# Side-chain changes in a minibinder for L-threonylcarbamoyladenylate synthase

The target is L-threonylcarbamoyladenylate synthase from an uncultured bacterium.

Target sequence: MIFAIPTDTCFWFASSLYDEAWFNLIYKLKWRMSDKRLSFVVKDFGDLKSIIDINSEQIDFLRNYPYPFTVLWGKINSFELPEFLSVADYAKIAVRVAERCLNPMLHDELVFPMFLTSANESWAPEIYSSIELESKFWNEKRIKIFEGTLKSCPPSDIFSFSWSTLEPLFIRKNH

Starting binder sequence: NLSKEEKIELIMKRFREEFNKLKKKVQELAEKLGSKNEIKAEEIMDIIQDILYEIMQKIIKKLQ

This is the structural model for those sequences.
Amino acid sequence: MIFAIPTDTCFWFASSLYDEAWFNLIYKLKWRMSDKRLSFVVKDFGDLKSIIDINSEQIDFLRNYPYPFTVLWGKINSFELPEFLSVADYAKIAVRVAERCLNPMLHDELVFPMFLTSANESWAPEIYSSIELESKFWNEKRIKIFEGTLKSCPPSDIFSFSWSTLEPLFIRKNH
Amino acid sequence: NLSKEEKIELIMKRFREEFNKLKKKVQELAEKLGSKNEIKAEEIMDIIQDILYEIMQKIIKKLQ
């Protein structure tokens, strides 16, 4: 099952980490290049330590970050990637935090961690309403679309950290 | 004239656009013909998308 969910930016597709069929379906639906990676989402800020090599000071920085964000950081060795992913390609992973970016009412509907990517086709504008999603993906029964309408919003800021400090190294800054 | 990245973008946009044109035409026809045909249209469009996506990926891989 692929979920189409409202977030703090636009609608996103989310799917299980452990089912290659849903991973491949996302790429097809988006017309996404097979060499591009997907982001991950964890349930809460505490769960970041289970997936990336992040410390408490960096987590506190993220808790206080005032805009939608994605952190790109090194995966910890104890977090095992699904077998269909390249370890080299996912040595660093892009992660969002559901506690921040998702409505808590979705909490019981989803099992974290999950893949996450914007619900628009590649090179097409972001999608901000469930009605638009229903129109574009009318032929796809494997998507569960959650209802909602969002205000247009820039994409999340993307950053990593300096090895020595809390200073963000921005890859994308929209806010 | 176009960079490798620009050529890849055009190819991706063209595949997506042509598929979406076909999908719209098939949706219109299926609506005229009834709900049984809508289910068959969904299955046919999925197969077509699989084929086109794989062709697109092969072309892009050769350009990289």
């Amino acid at each position: 099952m692929i979920f189409a969910i409202p977030t703090d930016t636009c609608f996103w597709f989310a799917s299980s980490l452990y089912d290659e069929a849903w991973f491949n379906l996302i790429y097809k639906l988006k017309w996404r290049m097979s060499d591009k990676r997907l982001s991950f989402v964890v349930k809460d800020f505490g769960d970041l330590k289970s997936i990336i090599d992040i410390n408490s000071e960096q987590i506190d920085f993220l808790r206080n970050y005032p805009y939608p964000f994605t952190v790109l950081w090194g995966k910890i060795n104890s977090f095992e990637l699904p077998e269909f992913l390249s370890v080299a390609d996912y040595a660093k992973i892009a992660v969002r935090v559901a506690e921040r970016c998702l409505n808590p009412m979705l909490h019981d509907e989803l099992v974290f961690p999950m893949f996450l990517t914007s619900a628009n086709e590649s090179w097409a504008p972001e999608i901000y309403s469930s009605i638009e999603l229903e129109s574009k993906f009318w032929n796809e029964k494997r998507i569960k679309i959650f209802e909602g309408t969002l205000k247009s919003c820039p994409p999340s800021d993307i950053f990593s950290f300096s090895w020595s400090t809390l200073e963000p190294l921005f890859i994308r800054k929209n806010h | 004239n176009l960079s490798k990245e620009e050529k890849i973008e055009l190819i991706m946009k063209r595949f997506r656009e042509e598929f979406n044109k076909l999908k719209k035409k098939v949706q219109e026809l299926a609506e005229k013909l009834g709900s049984k045909n809508e289910i068959k249209a969904e299955e046919i469009m999925d197969i077509i998308q699989d084929i086109l996506y794989e062709i697109m990926q092969k072309i892009i891989k050769k350009l990289q």

However believable they seem, all structures and binding effects here are computed, not measured.

## Around the target's Trp31 and Met33

The binder's Arg16, in the first helix, rests against the target's Trp31, forms a salt bridge with Glu121 and hydrogen-bonds to the Ser122 backbone. What happens with glycine in place of Arg16?

The candidate is a better predicted binder, and the change is carried forward. Gly16 gives up those contacts and only grazes the target's Trp123. The contacts do not explain the gain, though the long arginine may have been costly to accommodate.

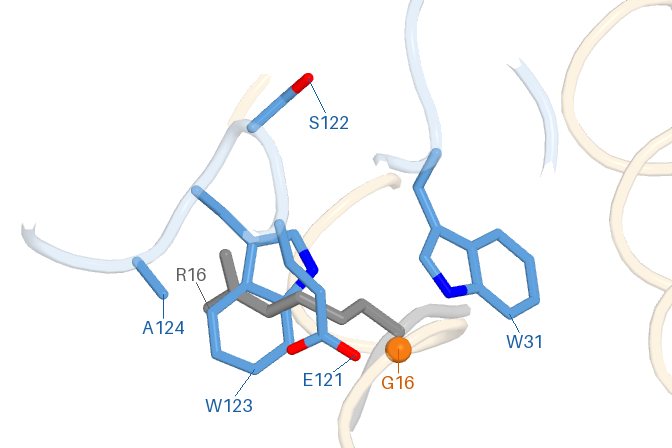
Glycine (orange) in place of Arg16 (gray), with the target's Trp31, Glu121, Ser122 and Trp123 in blue. Throughout, dashed lines are the polar contacts of just the one model drawn; a bond that most other predictions lack is treated as absent in the text.

One turn away, the binder's Met12 lies against the target's Met33. How does glutamate in place of Met12 fare?

It scores level with the best design so far and is not kept. Glu12 touches the target's Trp31, hydrogen-bonds to the Met33 backbone and pairs with Lys36. These gains may just repay the cost of partly burying a charge.

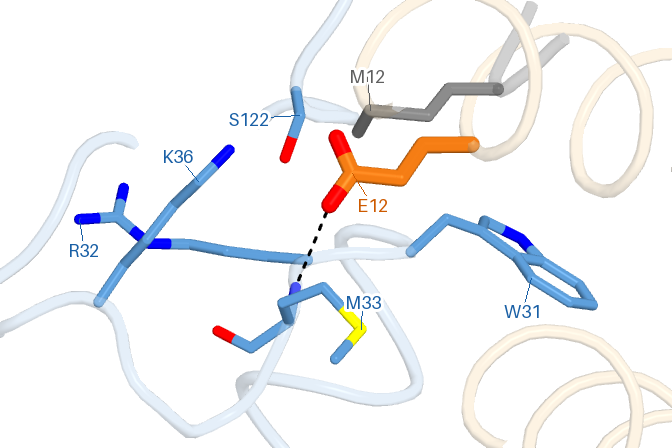
Glutamate in place of Met12, near the target's Trp31, Met33 and Lys36.

The binder's Phe19, also in the first helix, meets the target's Trp31. What does histidine in place of Phe19 do?

The change is predicted to diminish binding. His19 still meets that tryptophan, so its smaller, more polar ring is probably a less suitable partner for the broad indole.

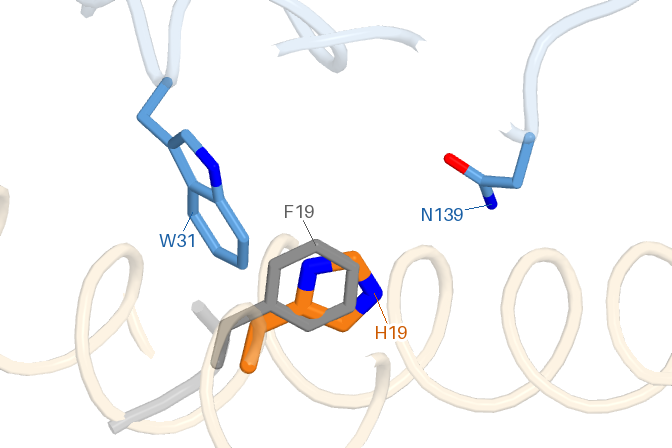
Histidine in place of Phe19, beside the target's Trp31 and Asn139.

In the second helix, the binder's Asp46 forms salt bridges with the target's Lys28 and Arg142, close to the like-charged Glu140. What follows from glutamate in place of Asp46?

Predicted binding is essentially unchanged, and aspartate stays. Glu46 pairs with the target's Arg142 but leaves Lys28 and Glu140, so lost attraction may be balanced by relieved repulsion.

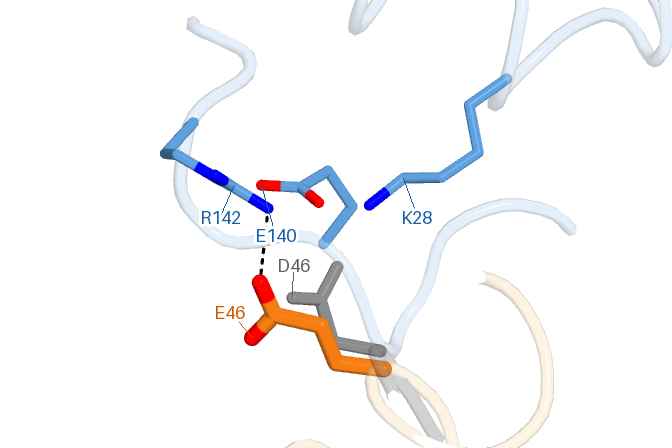
Glutamate in place of Asp46, among the target's Lys28, Glu140 and Arg142.

What about phenylalanine in place of Met12, the binder residue resting on the target's Met33?

This candidate scores below the best design so far. Phe12 spreads over the target's Trp31, Arg32 and Met33, and salt bridges to Lys36 appear elsewhere, but the binder's Gln57 and Ile60 stop packing against that methionine. The rigid ring may crowd out the second helix.

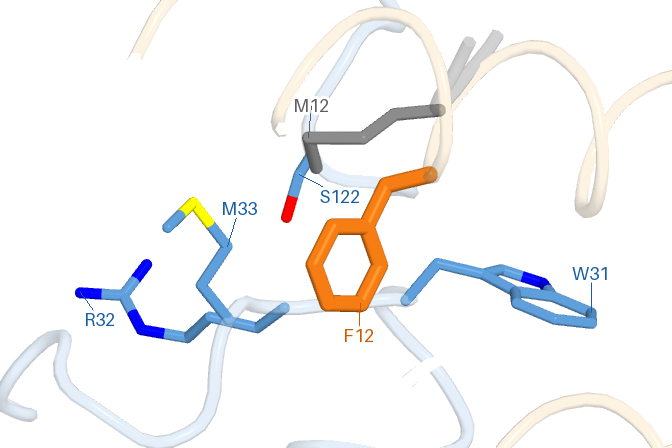
Phenylalanine in place of Met12, with the target's Trp31, Arg32 and Met33.

## The aromatic patch and its borders

The binder's Phe15 touches the target's Trp31. Its second-helix Tyr53 covers the target's Tyr27, Lys28 and Trp31 and hydrogen-bonds to the Arg32 backbone. What results from isoleucine in place of Phe15 with phenylalanine in place of Tyr53?

The pair makes little predicted difference and is not adopted. Both residues keep their packing partners, while the hydrogen bond disappears. This suggests that the tyrosine hydroxyl is dispensable, although neither change is tested alone.

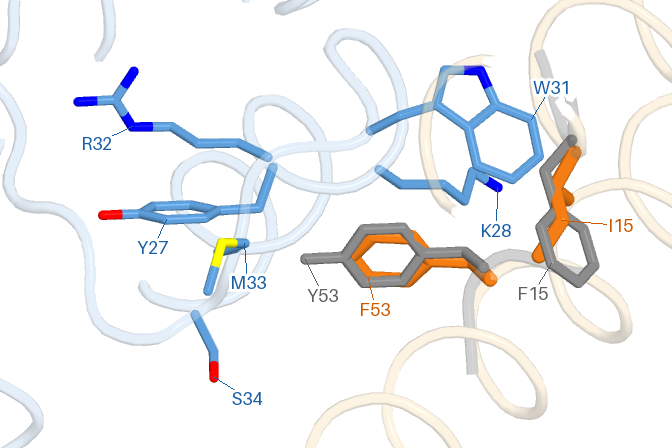
Phenylalanine in place of Tyr53 and isoleucine in place of Phe15, by the target's Tyr27, Lys28 and Trp31.

How does alanine in place of Tyr53 fare, on that same target patch of Tyr27, Lys28 and Trp31?

The result is a poorer predicted binder. Ala53 hardly reaches the target's Trp31, and the binder's Leu52 loses its contact there too. A methyl group probably leaves the ring's space unfilled.

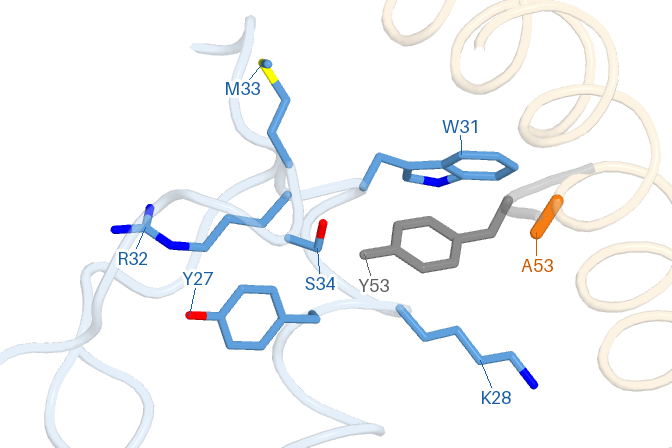
Alanine in place of Tyr53, facing the target's Tyr27, Lys28 and Trp31.

The binder's Lys23 lies along the target's Trp138 and Asn139, hydrogen-bonding to Asn139 and the Lys136 backbone. A turn earlier, the binder's Phe19 meets the target's Trp31. What do valine in place of Phe19 and tyrosine in place of Lys23 do?

Together they are predicted to diminish binding. Val19 touches the target's Trp31 and Trp123, but Tyr23 makes only glancing contacts and loses the hydrogen bonds. Either that loss or the missing phenyl ring could be responsible.

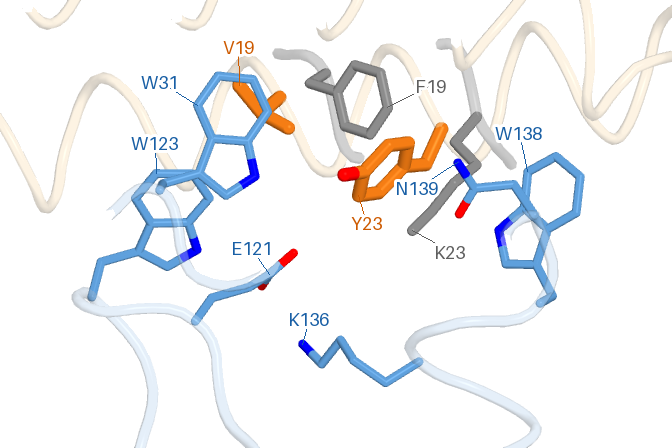
Tyrosine in place of Lys23 and valine in place of Phe19, with the target's Trp31, Trp138 and Asn139.

The binder's Phe15 sits against the target's Trp31, while its Glu17 skims the target's Trp123. What comes of leucine in place of Phe15 plus arginine in place of Glu17?

The candidate scores below the best design so far. Leu15 and Arg17 each only brush their respective tryptophans. Looser packing or the reversed charge may be the cause.

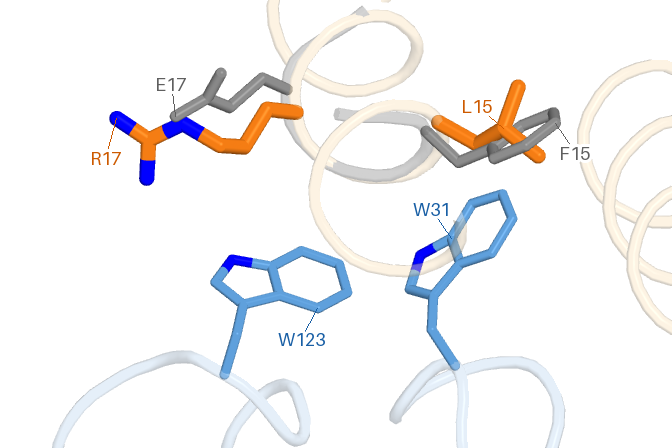
Leucine in place of Phe15 and arginine in place of Glu17, near the target's Trp31 and Trp123.

In the first helix, the binder's Lys13 leans on the target's Trp123. What is the effect of tyrosine in place of Lys13?

Predicted binding holds steady, and lysine is retained. Tyr13 scarcely reaches the tryptophan, and the binder's Met12 leaves the target's Met33, suggesting that neither contact is decisive.

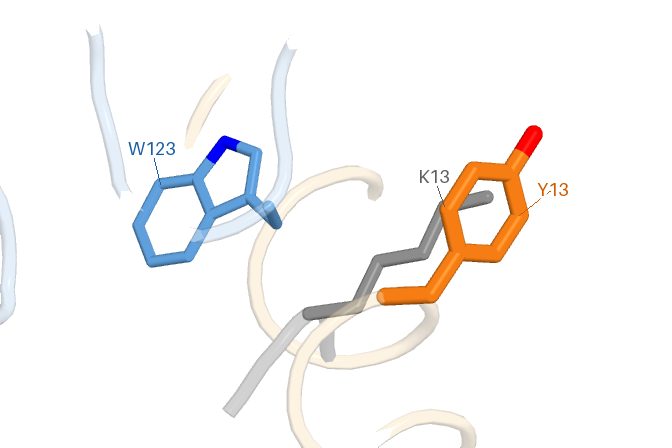
Tyrosine in place of Lys13, beside the target's Trp123.

The binder's Tyr53 spans the target's Tyr27, Lys28 and Trp31 and bonds to the Arg32 backbone. How does methionine in place of Tyr53 compare?

It gives a poorer predicted binder. Met53 holds the target's Lys28 and Trp31 but loses Tyr27 and the hydrogen bond. With phenylalanine tolerated and alanine not, this site seems to favor an aromatic ring over a merely hydrophobic chain.

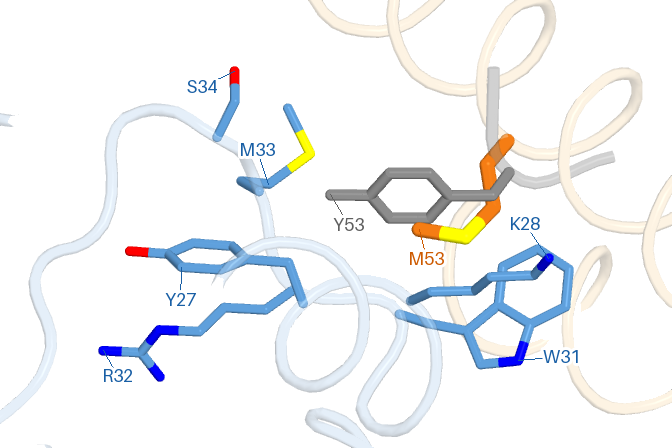
Methionine in place of Tyr53, with the target's Tyr27, Lys28 and Trp31.

## Along the target's Lys28

The binder's Gln49, in the second helix, nestles against the target's Lys28 and Trp31 and hydrogen-bonds to the Lys28 backbone. What happens with asparagine in place of Gln49?

The change is predicted to diminish binding. Asn49 loses the hydrogen bond and makes only faint contact with either residue. Its amide, on a chain one carbon shorter, probably cannot reach.

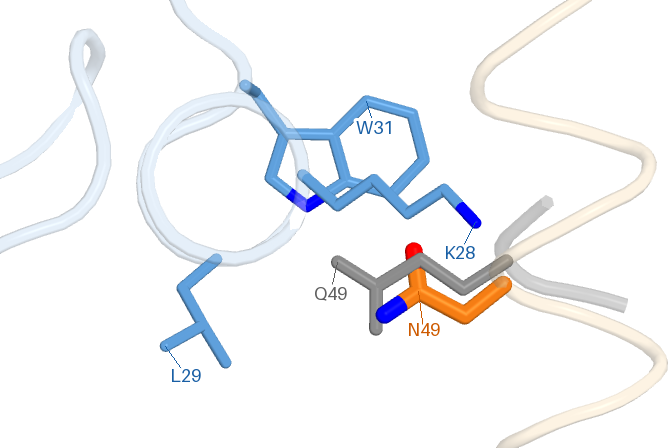
Asparagine in place of Gln49, near the target's Lys28 and Trp31.

Nearby, the binder's Asp50 forms a salt bridge with the target's Lys28, and its Leu52 presses on the target's Trp31. What follows from glutamine in place of Asp50 with arginine in place of Leu52?

This candidate scores far below the best design so far. Its modelled placement is too uncertain to assign contacts. Removing a charge pair while putting a charge into a hydrophobic cluster is plausibly disruptive, but the two effects cannot be separated.

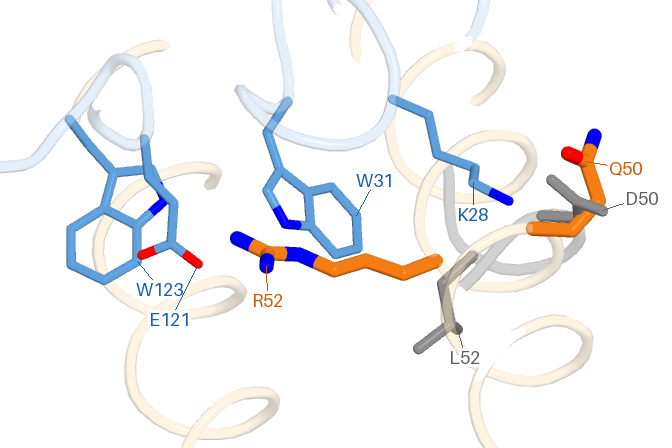
Arginine in place of Leu52 and glutamine in place of Asp50, overlaid on the earlier design's pose by the target's Lys28 and Trp31.

## The flanks, by the target's Trp123, Trp138 and Ser34

The binder's Glu17 only skims the target's Trp123. What does aspartate in place of Glu17 do?

The two designs score about equally, so glutamate stays. Asp17 has no persistent target contact, which suggests that reach matters little at this peripheral position.

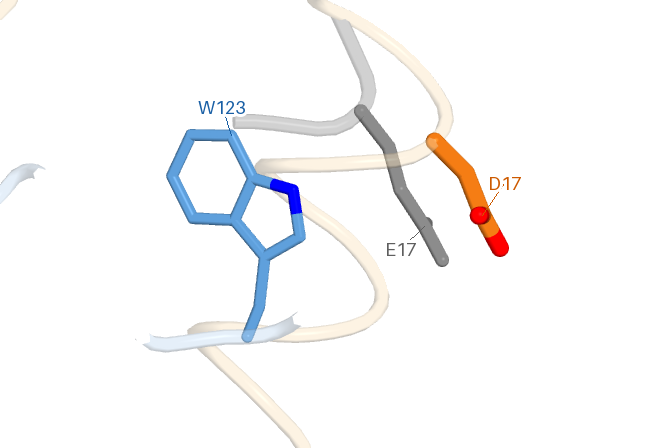
Aspartate in place of Glu17, with the target's Trp123.

The binder's Phe15 contacts the target's Trp31, and its Gln27, late in the first helix, contacts the target's Trp138. How do leucine in place of Phe15 and glutamate in place of Gln27 fare?

Predicted binding is about the same, and neither change is kept. Both residues retain their tryptophan partners. Leucine's earlier setback may therefore owe something to Arg17, unless Glu27 offsets a cost here.

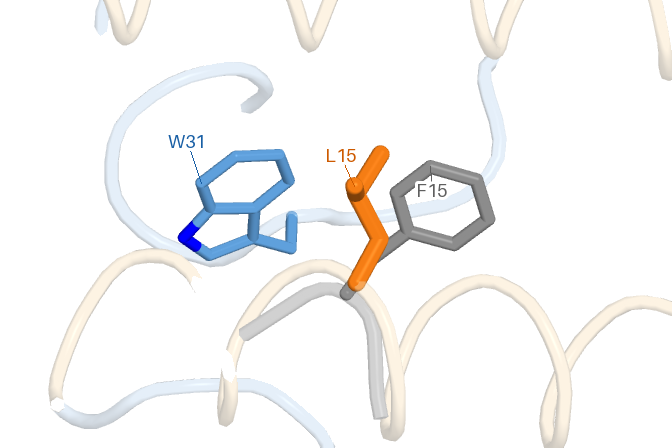
Leucine in place of Phe15, beside the target's Trp31.

The binder's Lys23 and Gln27 both touch the target's Trp138, and the lysine hydrogen-bonds to the target's Asn139 and Lys136 backbone. What results from tryptophan in place of Lys23 with methionine in place of Gln27?

The candidate is a far poorer predicted binder. Met27 stays on the target's Trp138, but Trp23 only grazes that loop, without the hydrogen bonds. As with tyrosine, a bulky ring may fit badly at position 23, though neither ring is tested alone.

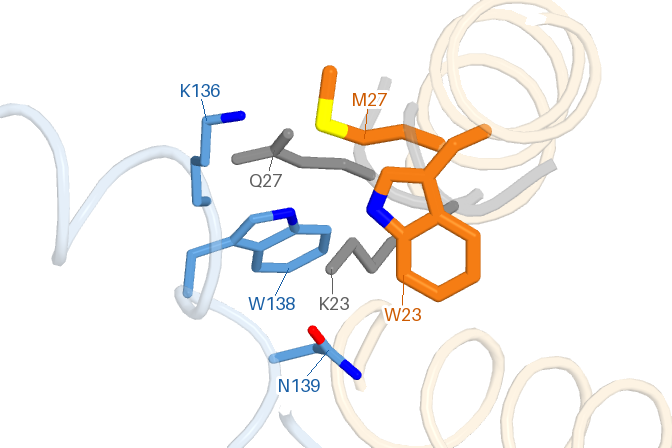
Tryptophan in place of Lys23 and methionine in place of Gln27, by the target's Lys136, Trp138 and Asn139.

The binder's Glu42, early in the second helix, touches the target's Asn139 and forms a salt bridge with Lys141. Its Gln27 rests on the target's Trp138. What comes of glutamate in place of Gln27 with alanine in place of Glu42?

The pair is predicted to boost binding, and both changes are carried forward. Glu27 keeps the tryptophan contact, Ala42 makes no lasting contact, and the binder's Lys23 lets go of the target's Lys136 and Trp138. These contacts offer no clear explanation. Alanine may stabilize the helix, but neither change can take sole credit.

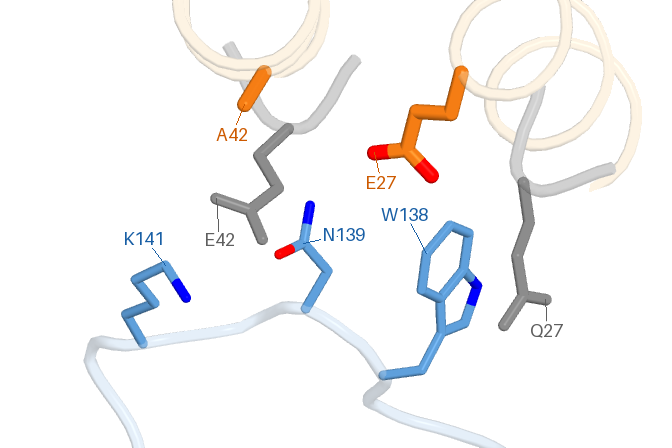
Alanine in place of Glu42 and glutamate in place of Gln27, near the target's Trp138, Asn139 and Lys141.

The binder's Gln57, late in the second helix, touches the target's Met33 and hydrogen-bonds to Ser34 and the backbone of Arg32 and Ser34. The binder's Glu28 has no stable target contact. What happens with lysine in place of Glu28 and methionine in place of Gln57?

The candidate scores below the best design so far. Met57 still meets the target's Met33 but loses the hydrogen bonds, while the binder's Lys28 stays off the interface. The missing amide is the likelier cause, although the charge reversal could contribute.

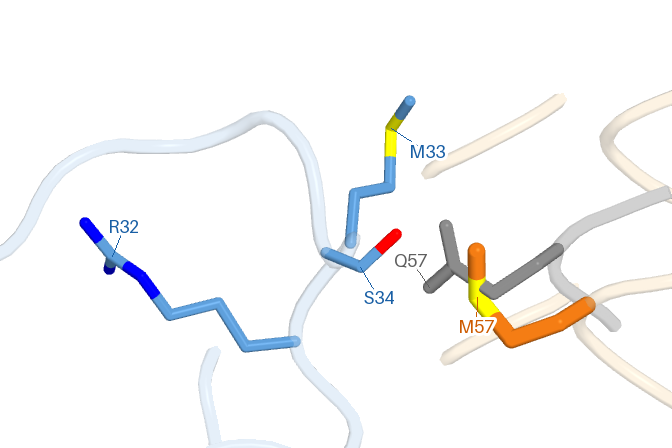
Methionine in place of Gln57, with the target's Arg32, Met33 and Ser34.

## The whole interface

The best design overall has glycine in place of Arg16, glutamate in place of Gln27 and alanine in place of Glu42. It is a far better predicted binder than the start, with a confidently modelled interface.

Final sequence: NLSKEEKIELIMKRFGEEFNKLKKKVEELAEKLGSKNEIKAAEIMDIIQDILYEIMQKIIKKLQ

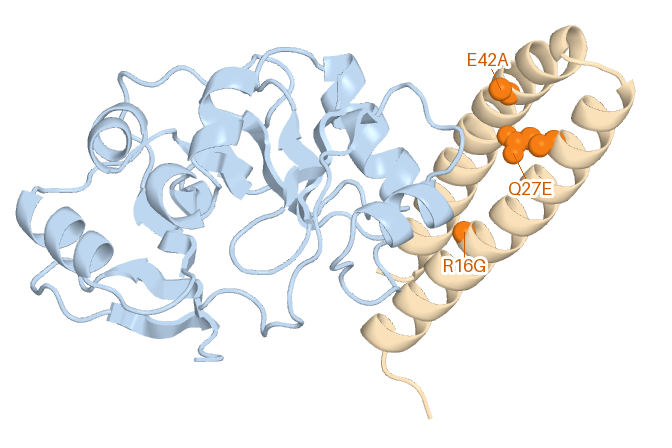
The final complex, with the target pale blue, the binder pale orange and the changed side chains as orange spheres.

The predictions favor a hydrophobic cradle for the target's Trp31, built from the binder's Phe15, Phe19, Leu52, Tyr53 and Met56. Position 53 appears to need an aromatic ring and position 19 does best with phenylalanine, whereas position 15 can accept other hydrophobic residues in some combinations.

Around this core, they favor polar groups with the right reach: glutamines at binder positions 49 and 57 to bond with the target's backbone, and acids at 46 and 50 facing the target's Lys28 and Arg142. Small residues suit position 16 and, alongside Glu27, position 42, even at the price of salt bridges.

The predictions argue against phenylalanine at binder position 12 and a shorter amide at 49. From paired changes only, they also discourage bulky rings at 23 and arginine at 52 combined with a neutral residue at 50. Added contacts alone do not make a better predicted binder for this target.